Client: The target is an S4 domain-containing protein from Neomegalonema, possibly just one domain of it: MKRDGRGGAKSAPPEALAESSEESGGARRLDKWLFAARWFRTRAAAAEAVASGAVRRNGIRCVKPGQTLNPGDVLTIRRARDVALIRVLAFADRRGGAEQAQGLYQEIGSDHAEPDLASKDARA
The starting antibody Fv is: VH: QVQLQQSRAELARPGASVKMSCKASGYTLPDYENQWVKQRPGQALEWIGYILDEDGQTKNNQKFKDKATLTADKSSSTAYMQLSSLTSDDSAVYYCARGEFFDTYWGQGTTLTVSS VL: DIVLTQSPAILSVTPGDSVSLSCRASQSVLKLLHWYQQRSHESPRLLITYPTTRSSGIPSRFSGNGSGTDFTLNINSVETEDFGMYFCQQDFDDPETFGGGTKLEIK

Predicted structure:
């Protein structure tokens, strides 16, 4: 993505989602966000992925699970079977359903095998 | 826009140490990851490791664990690499690099010659 | 360590020819594979990242494809400025590794 093209495109209501980031101590923490956005099944898995260097923020490796995110940050998220490139749009205090989770980010590109047959291990 | 200026070529004797620098200009973001790469003539590029200038955290390729020490001075936007216990195998060009999401910026390289 | 094997080692062509350069990874790197150009006596320059996306300022005659273990860099209608070394690089896992390179030279 271009250096100057960091504006969010989606209409997610970031102000409502981010209002308590200080009191929650980590709604904007990388590990909590990854869990809330459903990139990992548990917060412990998200924290471990960050600590092992599987996540980059704006091209920079993030090894602190508590790294603060900002709206517009671009993440590279490496998982066992795929890598996703996403832009952070919003934050949540807790993990909600899949539709709420999808509202927290915009996919720029994700790298995963799409089966040619009807199977879809899609996606995320 | 980001420009990386590396320190000048080095001549060293076996067993010595040298310290190279990589100074960045032309950007305002406080966080960056400086990577270091070795290139010997006729050989593949080798990743040495990185340093995060925010808090000085590093990770080295295991091959370079006892060879290269990476440091950074955030206030001057300068990263450093010290190579110790030099041998002729350390003779190479050393590059620093910084990646943004879809771009990578490279310094001009510092040539190290180790000769007796 | 993930080994990247590039082929051919040397590719001799005439300006105007179209060429394909291969990079094969010893294990899947998904799409965390990047292509660099290095002209003689210069530092590397990023051409293609996430194996299909051109870096800023890279001409459209450069394109890439692939995922997993097999990747290709294409140069349509080689120009004289294109001669030099081409490297692939993975940053899927540490240590990051580079291929041995393909030298593109004038026939």
């Amino acid at each position: 993505m271009k250096r100057d093209g960091r504006g969010g495109a989606k209409s997610a209501p970031p102000e409502a989602l981010a209002e308590s980031s200080e009191e929650s101590g980590g709604a904007r923490r990388l590990d909590k966000w990854l869990f809330a956005a459903r990139w990992f099944r548990t917060r412990a898995a998200a924290a471990e992925a960050v600590a092992s260097g599987a996540v980059r923020r704006n091209g920079i490796r993030c090894v602190k699970p508590g790294q603060t995110l900002n709206p517009g940050d671009v993440l590279t998220i490496r998982r066992a079977r795929d890598v996703a490139l996403i832009r952070v749009l919003a934050f949540a205090d807790r993990r909600g359903g899949a539709e709420q989770a999808q509202g927290l980010y915009q996919e720029i590109g994700s790298d995963h095998a799409e089966p040619d047959l009807a199977s879809k291990d899609a996606r995320a | 826009q980001v420009q990386l200026q590396q320190s000048r070529a080095e001549l060293a004797r076996p067993g010595a140490s040298v310290k190279m620098s990589c100074k960045a200009s032309g950007y305002t973001l406080p966080d960056y990851e400086n990577q270091w790469v070795k290139q010997r003539p006729g050989q593949a590029l080798e990743w040495i490791g990185y340093i995060l200038d925010e808090d000085g955290q590093t990770k080295n390729n295991q091959k370079f664990k006892d060879k290269a020490t990476l440091t950074a001075d955030k206030s001057s936007s300068t990263a450093y690499m010290q190579l110790s216990s030099l041998t002729s195998d350390d003779s190479a060009v050393y590059y620093c690099a910084r990646g943004e999401f879809f771009d990578t910026y490279w310094g001009q390289g510092t040539t190290l010659t180790v000769s007796s | 360590d993930i080994v990247l094997t590039q082929s051919p080692a040397i590719l001799s062509v005439t300006p105007g020819d179209s060429v394909s350069l291969s990079c094969r990874a010893s294990q899947s790197v998904l799409k965390l594979l990047h292509w660099y150009q290095q002209r003689s006596h210069e530092s590397p320059r990023l051409l293609i990242t996430y194996p299909t996306t051109r870096s800023s300022g890279i001409p459209s005659r450069f394109s890439g494809n692939g995922s997993g273990t097999d990747f290709t860099l294409n140069i349509n209608s080689v120009e004289t400025e294109d001669f030099g070394m081409y490297f692939c690089q993975q940053d899927f896992d540490d240590p990051e590794t580079f291929g041995g390179g393909t030298k593109l030279e004038i026939k």
What is the site like?

Consultant: Basic side chains, including Arg56, Arg61 and Arg78, lie alongside nonpolar Ile60, Val74, Val83 and Leu85. Binder residues carry HC or LC for heavy or light chain, numbered sequentially along each; unprefixed residues are the target's. Every structure and outcome here is computed, not measured.

Client: The first trial is LC F92Y. LC Phe92 rests against Arg78 and hydrogen-bonds to it through its own backbone. Is predicted binding better, worse or the same?

Consultant: About the same. The binder shifts, but tyrosine keeps both interactions, so its hydroxyl seems to add little. The starting design remains the current lead.

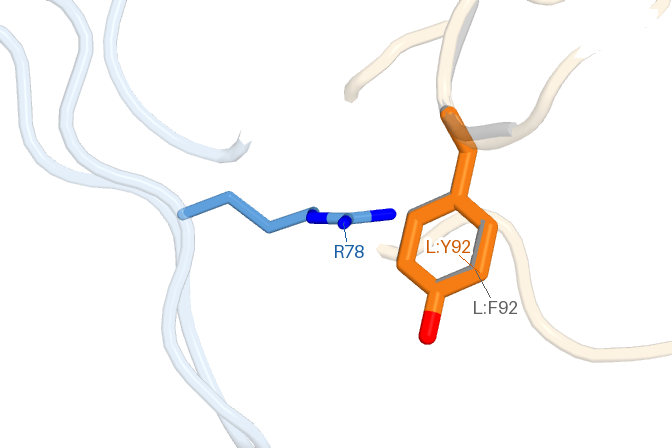
LC F92Y beside Arg78, with the old side chain gray, the new one orange and target residues blue. Only one of the repeated predictions is pictured each time, with dashes for its possible hydrogen bonds; the text goes by what most predictions agree on, which may be fewer bonds.

Client: In LC L30V + LC D93L, LC Leu30 contacts Arg81, Asp82 and Val83, while LC Asp93 grazes Arg78. Up, down or flat for predicted binding?

Consultant: Flat. The shorter valine reaches only Val83, and LC Leu93 stays marginal. The lost contacts may be cheap, or the edits may offset each other. Neither is kept.

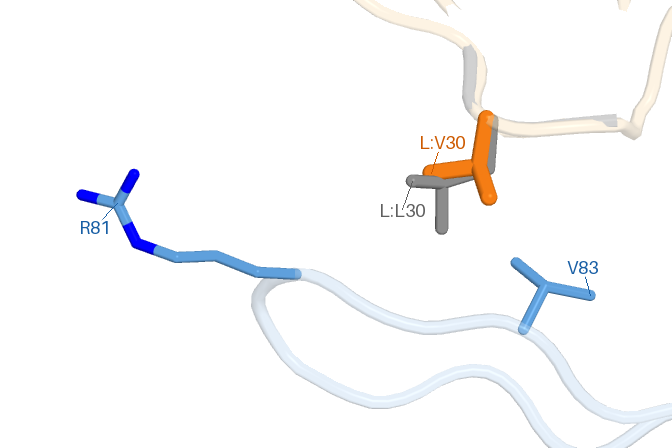
LC L30V with Arg81 and Val83.

Client: HC Tyr32, in CDR-H1, only brushes Ile60. Is HC Y32F predicted to be neutral?

Consultant: No, it's beneficial, and becomes the current lead. Phenylalanine is just as peripheral, but HC Leu29 now meets Asn58 and Ile60, and HC Phe101 forms a backbone-to-backbone hydrogen bond with Asn58. HC Asp31 loses its Arg57 salt bridge, and some packing at Leu85 and Arg56 goes. Removing the hydroxyl probably acts indirectly, letting the loops settle differently.

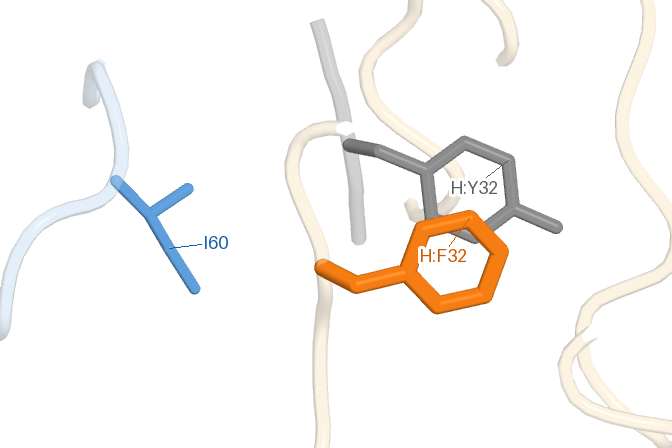
HC Y32F near Ile60.

Client: Besides that backbone bond, HC Phe101 lies against Asn58 and Val74. How does HC F101H compare with the current lead?

Consultant: It's predicted to be worse, and is dropped. Histidine keeps the Asn58 interactions but loses Val74. A smaller, more polar ring may suit that nonpolar spot less well in this setting.

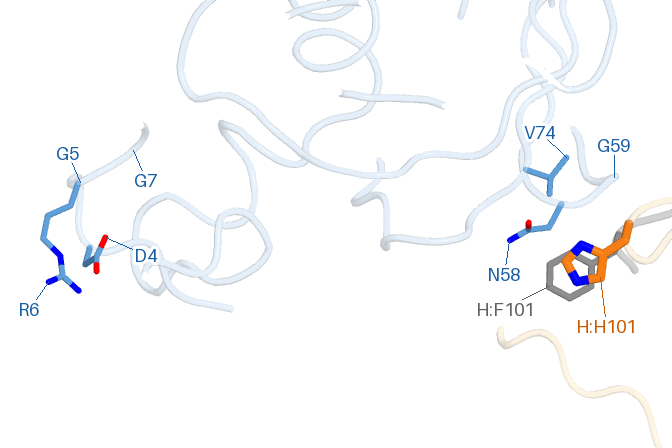
HC F101H with Asn58, Gly59 and Val74.

Client: HC Glu33 contacts Ile60 and Arg61, with a salt bridge to Arg61 and a hydrogen bond to its backbone. Which way does HC E33Q move predicted binding?

Consultant: Sharply down, so glutamate stays. Glutamine retains Ile60 and the hydrogen bond, but loses the bridge and the packing against Arg61. The side chains are nearly the same size, which points to the negative charge as what matters.

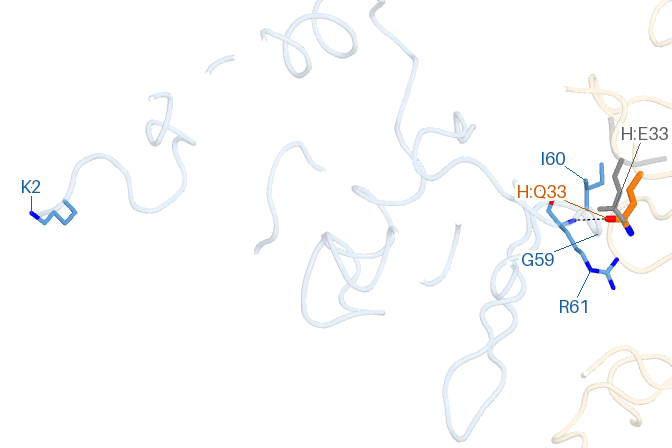
HC E33Q with Gly59, Ile60 and Arg61.

Client: Next is HC G99P + LC D91N. HC Gly99 skims Asn58, Gly59 and Ile60; LC Asp91 forms a salt bridge with Arg56. Is the pair neutral?

Consultant: No, it's predicted to help, and both edits join the current lead. Proline sits against Gly59, and asparagine against Arg56. Salt bridges return from LC Asp94 to Arg61 and from LC Glu96 to Arg56, while HC Glu54 loses contact with Lys64. Proline may stiffen CDR-H3, and asparagine may ease crowding among acids, but their contributions can't be separated.

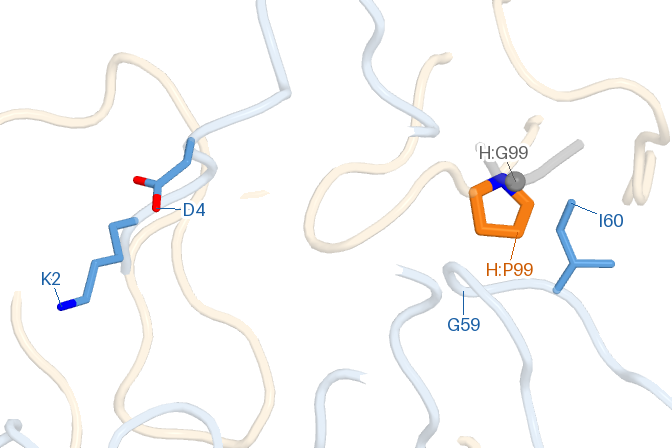
HC G99P with Gly59 and Ile60.

Client: HC Phe102 leans on Leu85. Is HC F102N better, worse or the same?

Consultant: The same, by prediction, and it isn't adopted. Asparagine finds no lasting partner, while HC Phe101 picks up Ile108, perhaps making up for the missing ring.

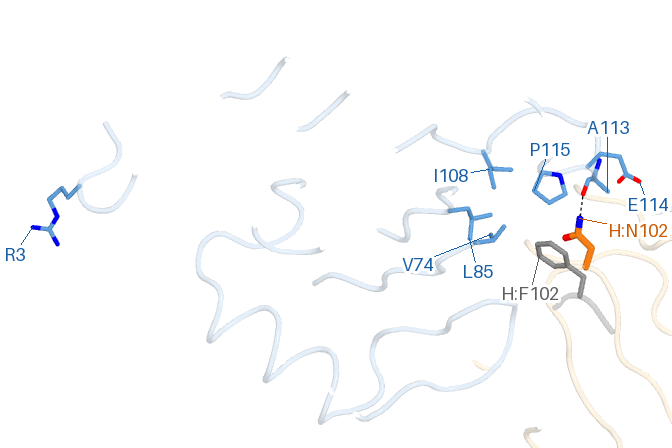
HC F102N with Val74, Leu85 and Ile108.

Client: LC Thr52, in CDR-L2, has only a glancing contact with His112. Up, down or flat for LC T52S?

Consultant: Predicted flat, so threonine stays. Serine makes no consistent contact, and there was probably little to lose.

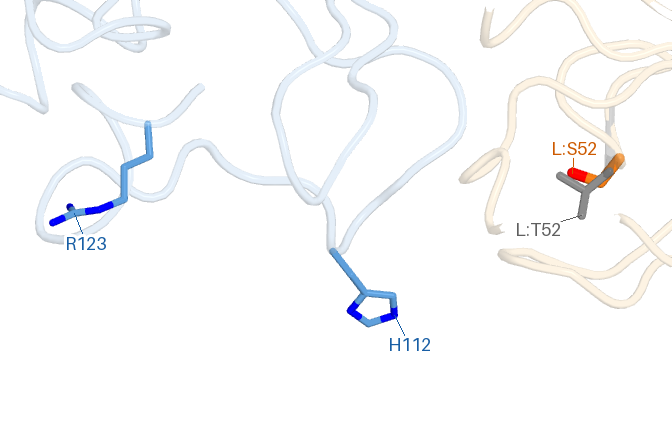
LC T52S with His112 and Arg123.

Client: HC E100Q + LC T52V changes that threonine along with HC Glu100, which just reaches Asn58. Is that neutral?

Consultant: Yes, in the prediction, and neither is retained. Glutamine stays marginal and valine meets Ser110. LC Asn91 gains a backbone hydrogen bond to Arg56, while LC Leu32 leaves Arg78. Unlike HC Glu33, this glutamate has no salt bridge to lose, which may explain the tolerance.

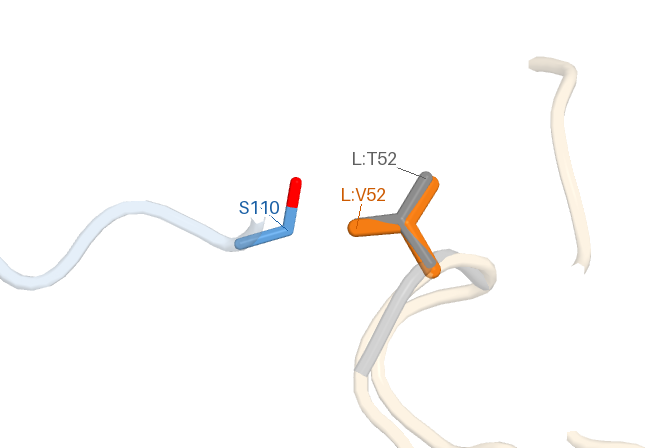
LC T52V, from the paired edit, beside Ser110.

Client: How does LC T52V compare on its own, replacing the threonine near His112?

Consultant: Predicted binding is about the same, leaving the current lead unchanged. Valine only skims Ser110, and HC Phe101 slips off Val74. With serine also tolerated, this looks like an undemanding edge position.

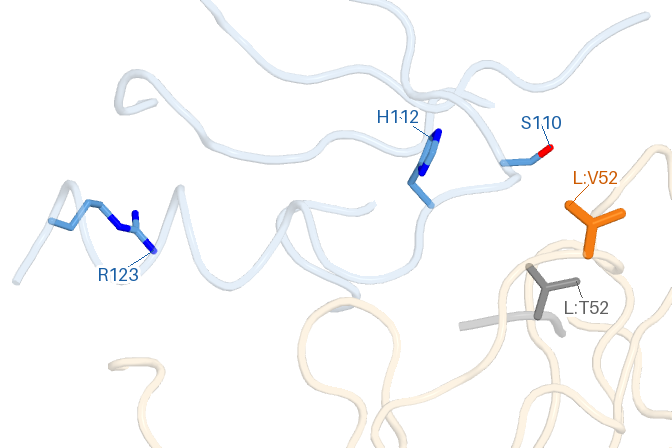
LC T52V with Ser110, His112 and Arg123.

Client: HC Asp55, in CDR-H2, lightly brushes Lys64. Which way does HC D55Y go?

Consultant: The prediction is flat, so it isn't carried forward. Tyrosine lies against Lys64, HC Leu52 gains Arg61, and HC Gln57 gains Val63. The contacts don't explain why this extra packing brings no benefit.

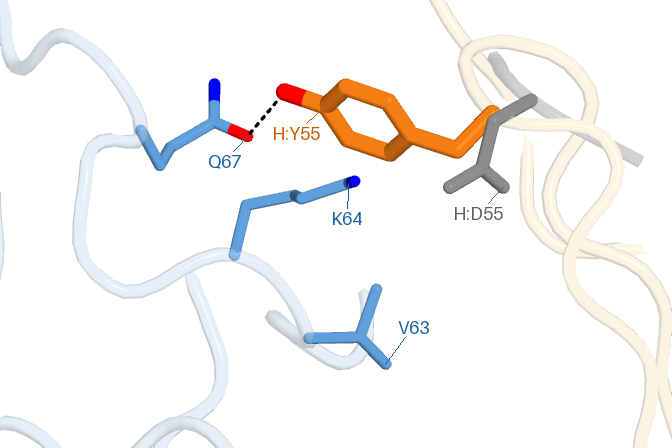
HC D55Y with Val63, Lys64 and Gln67.

Client: In HC L52P + LC N91G, HC Leu52 sits at the fringe of Ile60, Arg61 and Val63, and LC Asn91 rests on Arg56. Is this neutral?

Consultant: No, it's predicted to be highly detrimental, and both are discarded. No reliable bound arrangement emerges, so contacts can't be read. Proline might distort CDR-H2, or glycine might loosen CDR-L3; either or both could be responsible.

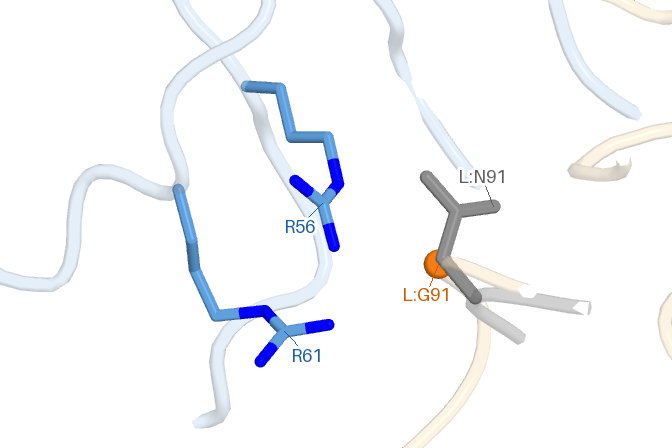
LC N91G with Arg56 and Arg61.

Client: HC F101H comes up again, now in the lead containing HC Pro99 and LC Asn91. The phenylalanine still contacts Asn58 and Val74. Better, worse or the same?

Consultant: About the same in this prediction, and phenylalanine stays. Histidine again keeps Asn58, backbone bond included, and loses Val74. That loss apparently costs something in one background and little in another; the contacts don't show why.

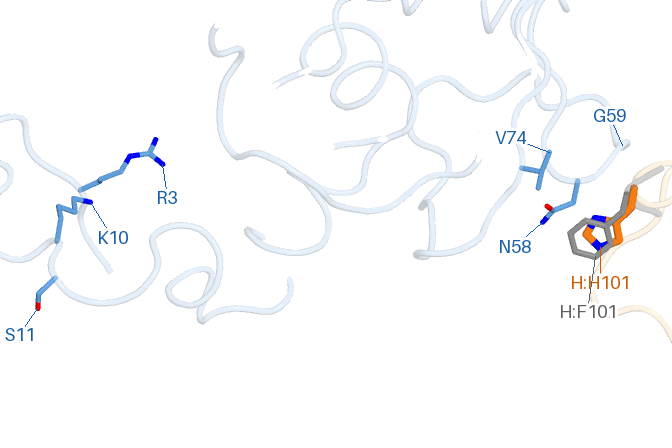
HC F101H with Asn58, Gly59 and Val74.

Client: For HC P99D + LC F92I, the proline touches Gly59, and the phenylalanine has its packing and backbone bond with Arg78. Up, down or flat?

Consultant: Predicted binding falls steeply, and the pair is dropped. Aspartate keeps Gly59 and adds a salt bridge to Arg56, but LC Asn91 loses that arginine. Isoleucine still touches Arg78, without the hydrogen bond. Losing proline's rigidity or the aromatic ring could be to blame; the new bridge doesn't make up for it.

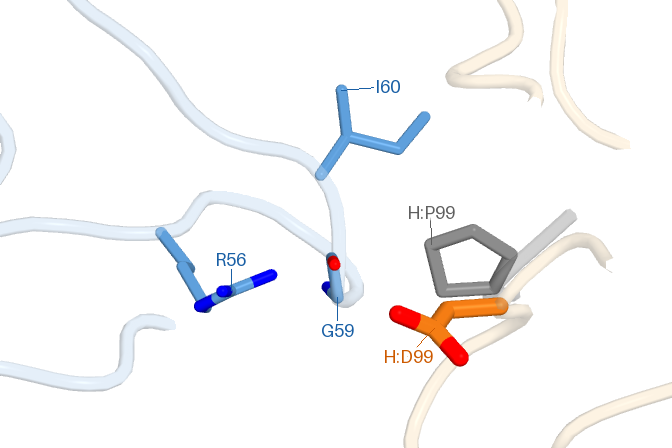
HC P99D with Arg56, Gly59 and Ile60.

Client: LC Leu30, in CDR-L1, lies against Arg81, Asp82 and Val83. Is LC F30 a neutral replacement, as the edit LC L30F?

Consultant: No, it's predicted to be beneficial, and becomes the current lead. Phenylalanine meets the same residues. LC Phe92 gains Val83, LC Leu32 trades Arg78 for Thr76, and LC Asn91 adds a backbone hydrogen bond to Arg56. Packing is lost between HC Phe102 and Leu85, and between LC Tyr50 and Thr76. The broader ring may cover this patch more fully and reseat its neighbours.

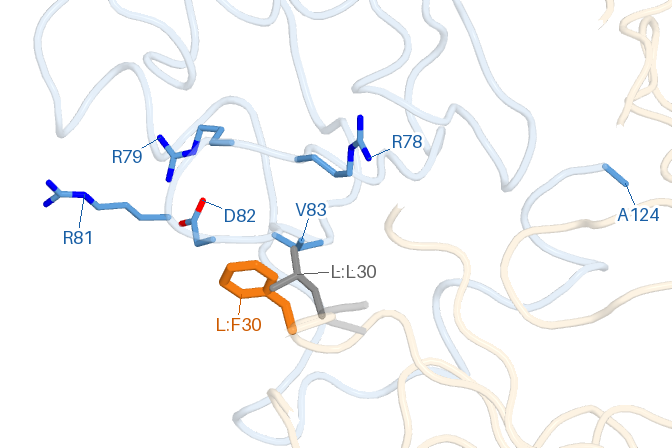
LC L30F with Arg81, Asp82 and Val83.

Client: Which design is best overall?

Consultant: The one with HC Y32F + HC G99P + LC L30F + LC D91N, predicted to bind far better than the start, with a confidently modelled interface: VH: QVQLQQSRAELARPGASVKMSCKASGYTLPDFENQWVKQRPGQALEWIGYILDEDGQTKNNQKFKDKATLTADKSSSTAYMQLSSLTSDDSAVYYCARPEFFDTYWGQGTTLTVSS VL: DIVLTQSPAILSVTPGDSVSLSCRASQSVFKLLHWYQQRSHESPRLLITYPTTRSSGIPSRFSGNGSGTDFTLNINSVETEDFGMYFCQQNFDDPETFGGGTKLEIK

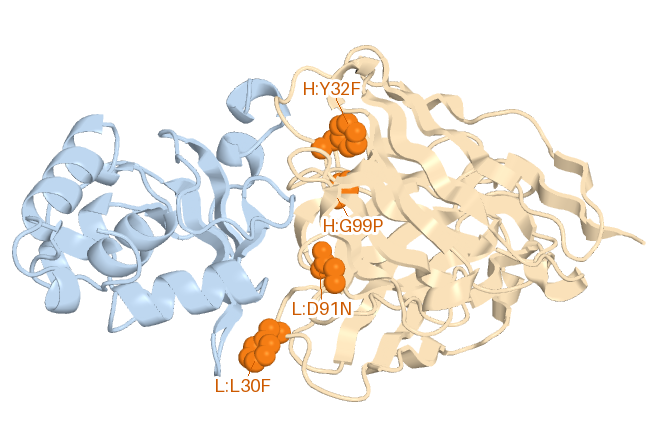
The final complex, with the target pale blue, the binder pale orange and side chains that differ from the start as orange spheres.

Client: What does this target want from a binder?

Consultant: The predictions favor acids placed against its basic residues. HC Glu33 at Arg61 is the clearest case, joined by LC Asp94 and LC Glu96, which also bridges Arg56. LC Asp93 pairs with Arg78, and HC Glu54 with Lys64.

They also favor aromatic rings at LC position 30 over Arg81 to Val83, LC position 92 beside Arg78 and, less firmly, HC position 101 over Val74 and Leu85. Phenylalanine at HC position 32 seems to help indirectly. HC Pro99 and neutral LC Asn91 are favored as a pair, so more negative charge isn't always preferred. LC position 52 and HC positions 55, 100 and 102 tolerate the substitutions tried.

The predictions argue against neutralizing HC Glu33, and against the combinations HC L52P + LC N91G and HC P99D + LC F92I.